Designing a minibinder against ATP synthase subunit delta

The target is ATP synthase subunit delta from Alphaproteobacteria.

Target sequence: MLSNKSSHKIETAKRYAKALLLSCNNSSDVQKAKKDFDDFIKTFNKLEELKFFFQTPLINPIKKKKILIEILNKIKLCEIFSNFLITLANNGKLFLLKNIFIEFNNLLDEKNGVLEVSITTIDSIEKTTQKRIQSSLEKTLNCKIKLKEIIDTSIIGGIILKVNSIMIDNSIKNKLQDYNFNERLN

Starting minibinder: MSPRERRRAKYLGNLRTLREMAEDVERQVRESGASEREKQAMRMVGAEWAERMLRRIHEAYEEEERRAQ

This is the structural model for those sequences.
Amino acid sequence: MLSNKSSHKIETAKRYAKALLLSCNNSSDVQKAKKDFDDFIKTFNKLEELKFFFQTPLINPIKKKKILIEILNKIKLCEIFSNFLITLANNGKLFLLKNIFIEFNNLLDEKNGVLEVSITTIDSIEKTTQKRIQSSLEKTLNCKIKLKEIIDTSIIGGIILKVNSIMIDNSIKNKLQDYNFNERLN
Amino acid sequence: MSPRERRRAKYLGNLRTLREMAEDVERQVRESGASEREKQAMRMVGAEWAERMLRRIHEAYEEEERRAQ
Repeated sequence: MLSNKSSHKIETAKRYAKALLLSCNNSSDVQKAKKDFDDFIKTFNKLEELKFFFQTPLINPIKKKKILIEILNKIKLCEIFSNFLITLANNGKLFLLKNIFIEFNNLLDEKNGVLEVSITTIDSIEKTTQKRIQSSLEKTLNCKIKLKEIIDTSIIGGIILKVNSIMIDNSIKNKLQDYNFNERLN
Repeated sequence: MSPRERRRAKYLGNLRTLREMAEDVERQVRESGASEREKQAMRMVGAEWAERMLRRIHEAYEEEERRAQ
């Protein structure tokens, strides 16, 4: 009996998570919605009054929606996520917010595994700096990063970036850096 | 050109080259077929590299100025 109730909550949360993703027209919309959802959950976890408001059955749905709109007017959220929260309020599903958050992240994780990032330069980056870059990318992008450094003195200068299969090559433009030392005025 | 003017010209030239390289990286990212997450990763790594190179250019200039004294 309880496992059927938990399964129903999870299935409902998956449907709302899919609906949120489908309301996003491109990758930029997904990133904006994801960022706002992350930030809202942080606030949700800190403020007992907000948590109680979302979870309580004691406020009727019409009043709950009006209060939510007032809250949303004070918080600068993207239109997609704001409208999603209003939809949850209209359907009496605000209590599922954390379940929906989990399922939304699961959908994104299924699509985006690990980003492979390769950096080719003329000299090494210190290991502590590499770890800082990796941590910053993982936090900002909410995915695991495999960071690889390639040292290639033959590029003379500049940088080659590879992320998954996409390569940015800016190595040729730096080759004349020392050439300016040899400039003669006569 | 005096030795001082030559050192300054090199410094300013390197700053201009770095700016042009950063602009070229951004152009390649924008024109790539990468996802937004991939593009953001490229931009963040590119920015870290550019900041590192800027620091090296500045430190080399200051060292050359110190040796001239």

All structures and shifts in binding described here come from computation, not from measurement.

1. What do N14T and T17I do together in the binder's first helix? The variant ranks better and becomes the current lead. Asn14 rests against target Gln177 and Thr17 grazes Asn174, whereas neither replacement keeps a steady contact. Elsewhere, binder Asp24 gains a salt bridge to target Lys175, and binder Val25 leaves Ile168. The benefit may be indirect, and neither change can be credited alone.

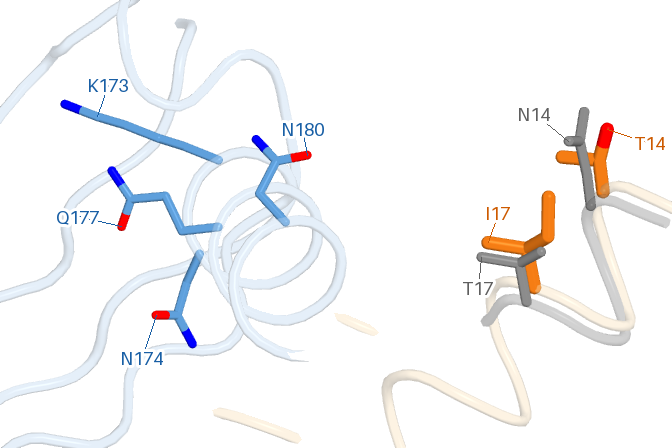
N14T and T17I near target Lys173, Asn174, Gln177 and Asn180, with old side chains in gray, new ones in orange and target residues in blue. Each close-up shows one of several predicted models, with close polar atoms joined by dashes; some don't hold up in repeat predictions, and the text doesn't count them.

2. How does W49L, in the second helix, compare? It ranks about the same, so Trp49 stays. Tryptophan lies against target Gly158 and Ile159, while leucine keeps Ile159 and trades Gly158 for Ile119. A smaller hydrophobic side chain apparently serves this spot equally well.

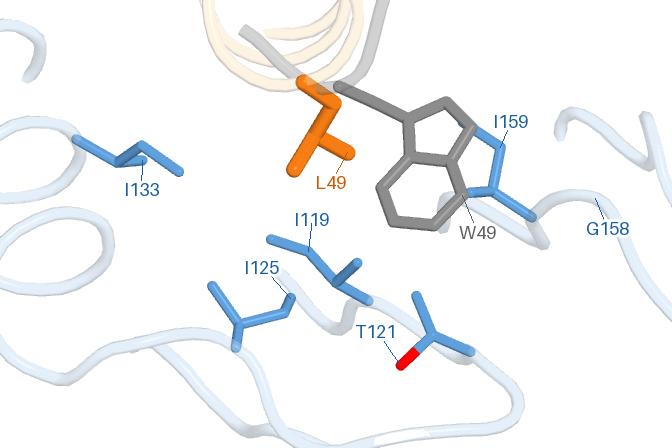
W49L with target Ile119, Gly158, Ile159 and their neighbors.

3. What follows from pairing E38D with M42E in the second helix? The predicted effect is strongly negative, and the pair is dropped. No reliable binding arrangement emerges. In the lead, Glu38 touches target Val163 and hydrogen-bonds to Asn164, while Met42 lies against Val163, Ile166 and Ile168. A charge on that greasy patch is a plausible cause, though the shorter side chain at 38 may contribute.

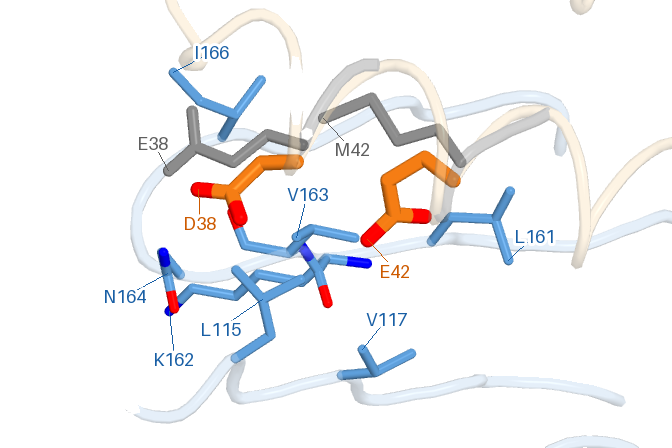
E38D and M42E, laid onto the earlier design's pose, near target Val163, Asn164 and Ile166.

4. What happens with V45A, midway along the second helix? It brings a large predicted loss, and valine stays. Val45 nestles among target Ile119, Leu137 and Leu161, and with alanine the binder cannot be placed with confidence. A lone methyl group probably leaves this hydrophobic pocket underfilled.

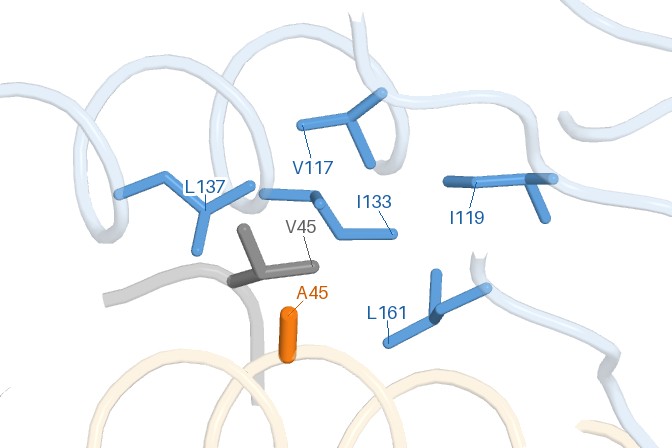
V45A among target Ile119, Leu137 and Leu161.

5. And V45E, at the same position? This variant ranks far worse and is set aside. Again the modelled complex is uncertain. Glutamate supplies bulk, but burying its charge among the target's leucines and isoleucines would be costly. The pocket seems to need both enough volume and a nonpolar surface.

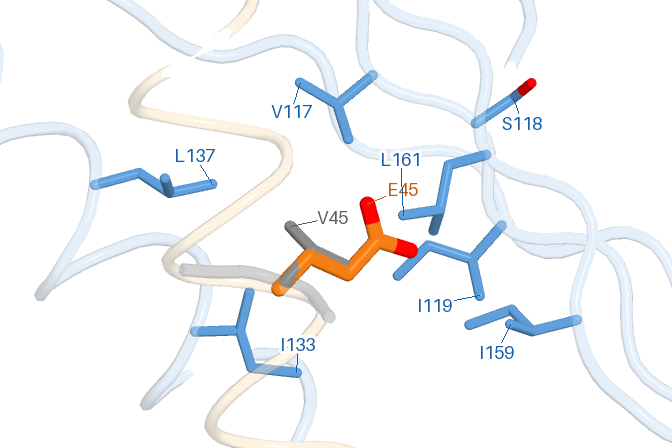
V45E, overlaid on the earlier design's pose, with target Ile119, Leu137 and Leu161.

6. How does E38D fare alongside E48R, also in the second helix? The variant is expected to be a much weaker binder, so the lead stands. It finds no dependable position on the target. In the lead, Glu48 forms a salt bridge with target Arg132 and touches Ile133, so arginine could turn attraction into repulsion. Because Glu38 is shortened too, the blame cannot be assigned.

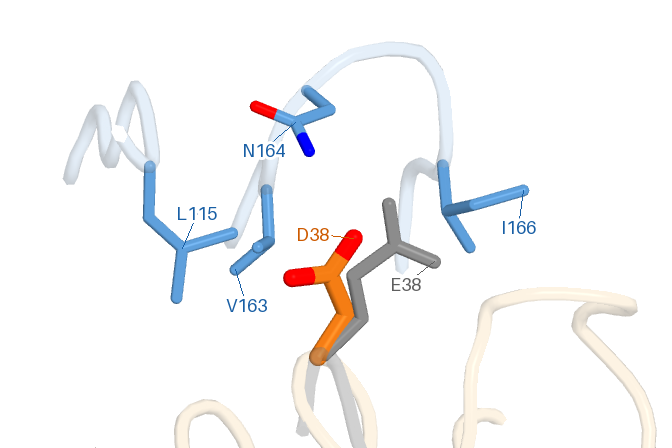
E38D, superimposed on the earlier design's pose, near target Val163 and Asn164.

7. What does Q28F do, late in the first helix? It ranks far worse and is discarded. Gln28 leans on target Ile168 and hydrogen-bonds to the backbone of Asp169; with phenylalanine, no trustworthy complex is predicted. The ring cannot make that bond and may be too bulky for the site.

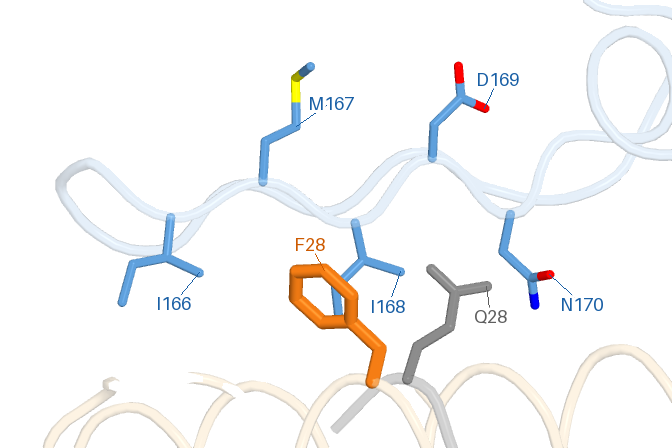
Q28F beside target Ile168, Asp169 and Asn170.

8. What comes of G46Y, in the second helix? There is a predicted gain, and the change joins the current lead. Gly46 only brushes target Leu161, whereas tyrosine reaches Ile159. Binder Val25 also regains Ile168, although Arg37 loses touch with target Asn112. The ring probably covers hydrophobic surface that glycine leaves open, and replacing glycine may also steady the helix.

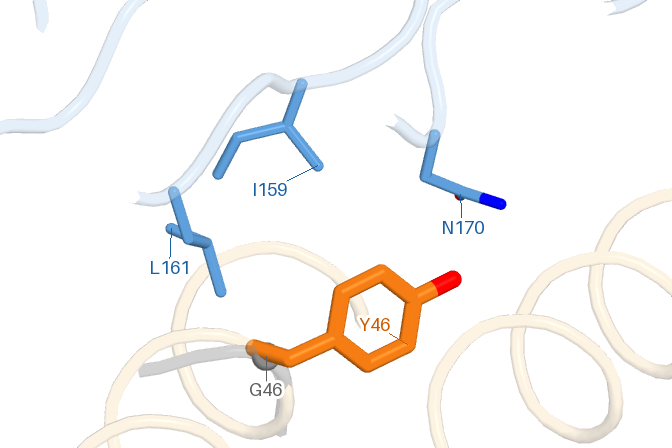
G46Y with target Ile159, Leu161 and Asn170.

9. Does Y46F alter the picture? The predicted effect is neutral, and tyrosine is retained. Both rings sit against target Ile159, which suggests that in this lead the ring matters more than the hydroxyl.

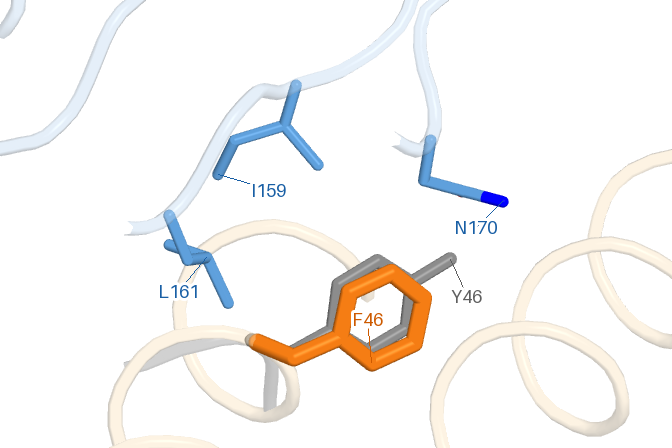
Y46F near target Ile159, Leu161 and Asn170.

10. What is the effect of V25F, in the first helix? The variant is expected to be a stronger binder and takes over as the current lead. Phenylalanine keeps valine's contacts with target Ile168 and Asn170 and extends to Leu161, plausibly filling spare room. Binder Met21 now meets Ile172, and Tyr46 hydrogen-bonds to Asn170 while Asp24 stops doing so. Binder Arg37 exchanges Cys143 for Asn112.

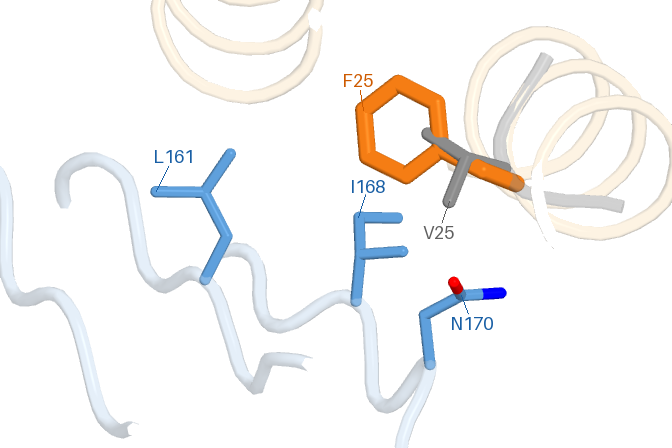
V25F with target Leu161, Ile168 and Asn170.

11. What about A41V with M42F, neighbors in the second helix? The ranking is essentially unchanged, and neither is adopted. Val41 adds target Val117 and Leu137 to alanine's contact with Val163. Phe42 covers the same Leu161, Val163, Ile166 and Ile168 as methionine now does. Binder Gln28 loses its bond to the Asp169 backbone, which might offset the extra packing.

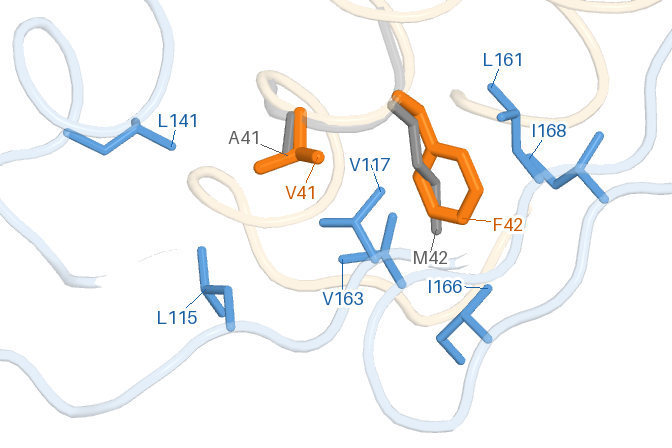
A41V and M42F among target Val117, Leu161, Val163, Ile166 and Ile168.

12. How does the design respond to Q40A, in the second helix? It ranks level with the current lead, which is kept. Glutamine rests on target Leu141, and alanine scarcely reaches it. That contact appears to contribute little.

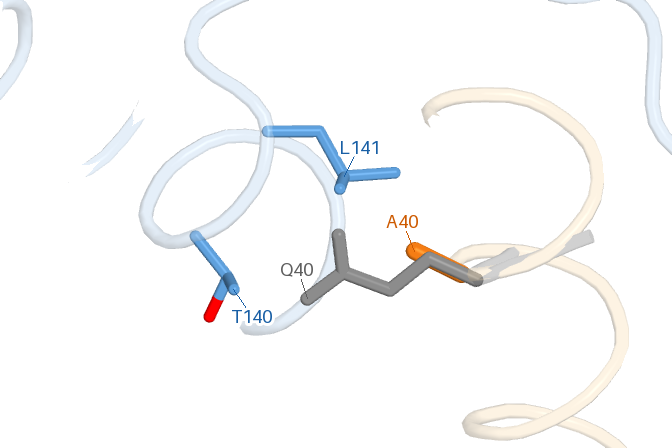
Q40A beside target Thr140 and Leu141.

13. What does A60R do, toward the end of the second helix? No clear gain or loss is predicted, and Ala60 remains. Neither side chain makes lasting contact with the target, so the new charge presumably has nothing to act on.

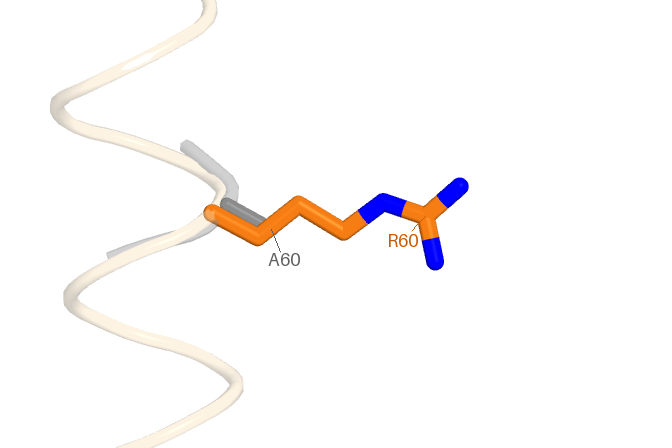
A60R, with no target residue close enough to be drawn.

14. How does M42F behave on its own? It ranks about the same and is not carried forward. The ring matches methionine's hydrophobic contacts, but binder Gln28 again loses its bond to the Asp169 backbone, and Ala34 slips off target Ile166. Either large nonpolar residue seems acceptable. Since this variant resembles the earlier pair, A41V appears to add little.

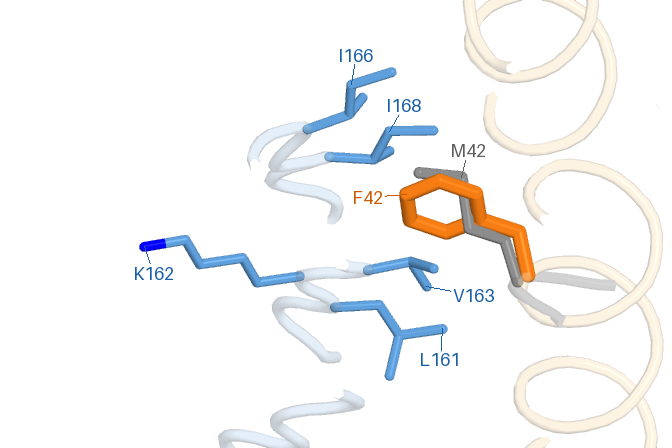
M42F against target Leu161, Val163, Ile166 and Ile168.

15. What results from combining E38M and V45Q? The predicted loss is large, and both are rejected. Met38 still touches target Val163 but cannot hydrogen-bond to Asn164. Gln45 lies against Ile119, Leu137 and Leu161, putting a polar amide in the hydrophobic pocket. Binder Arg37 also loses its hold on Asn112 and Leu141. A cost from glutamine would fit the other results at 45, but this pair does not isolate it.

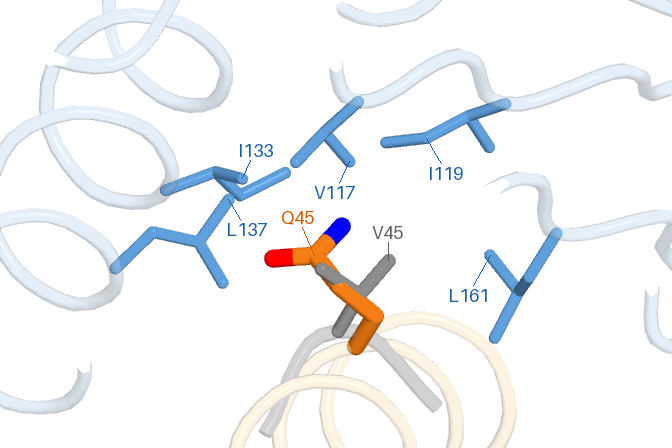
V45Q among target Ile119, Leu137 and Leu161.

16. What happens when A34L, in the loop between the helices, accompanies E38D? The variant ranks worse, leaving the lead as it is. Leu34 touches target Ile166 as alanine does, and Asp38 preserves glutamate's contacts with Val163 and Asn164. Binder Gln28 loses its bond to the Asp169 backbone, but that also happens with M42F at no apparent cost. The contacts do not explain this outcome.

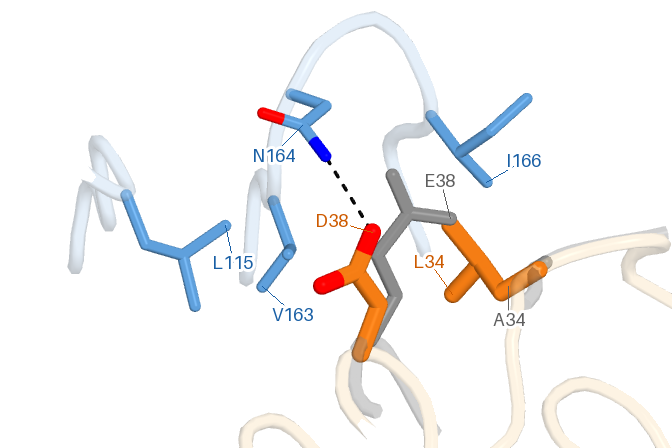
A34L and E38D near target Val163, Asn164 and Ile166.

17. What does Y46L do at the site of the former glycine? Its predicted effect is negative, so Tyr46 stays. Tyrosine lies against target Ile159 and Asn170 and hydrogen-bonds to the latter, while leucine makes no steady contact. Binder Met21 also loses Ile172, and Val29 loses Ile168. Given phenylalanine's earlier result, the reach and flat shape of an aromatic ring probably matter here.

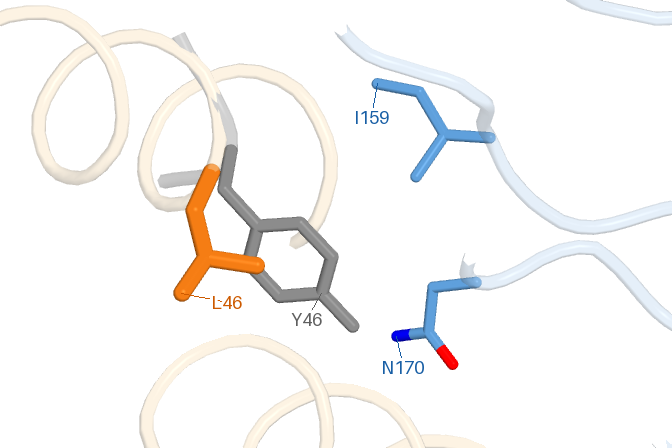
Y46L with target Ile159 and Asn170.

The best design is variant 10, which carries N14T, T17I, V25F and G46Y. It ranks far better than the starting minibinder, and its interface is predicted with confidence.

Final sequence: MSPRERRRAKYLGTLRILREMAEDFERQVRESGASEREKQAMRMVYAEWAERMLRRIHEAYEEEERRAQ

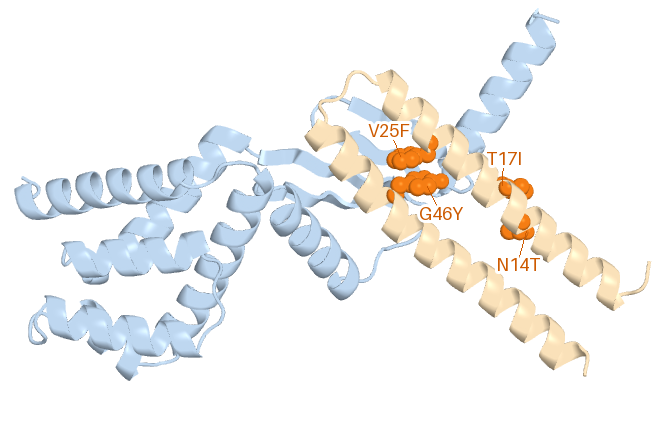
The whole final complex, with the target in pale blue, the binder in pale orange and side chains that differ from the start as orange spheres.

What does this target want from a binder? The predictions favor nonpolar cover for its strand residues Ile119, Ile159, Leu161, Val163, Ile166 and Ile168. On the binder, that means valine at 45, phenylalanine at 25, an aromatic ring at 46 and methionine or phenylalanine at 42. Tryptophan and leucine both serve at 49, while the changes tried at 40 and 60 make little difference.

Around this core, the favored design keeps polar partners: binder Gln28 for the backbone of target Asp169, Glu38 for Asn164 and Glu48 for Arg132. Support for the two glutamates comes only from paired changes. Binder Arg37 with target Asn112, and Arg56 with Asp123, also appear in the model but are untested.

The predictions argue against shrinking or charging position 45, and against phenylalanine at 28 or leucine at 46. Less certainly, they also discourage a polar residue at 45, an acid at 42, a positive charge at 48 and replacing Glu38.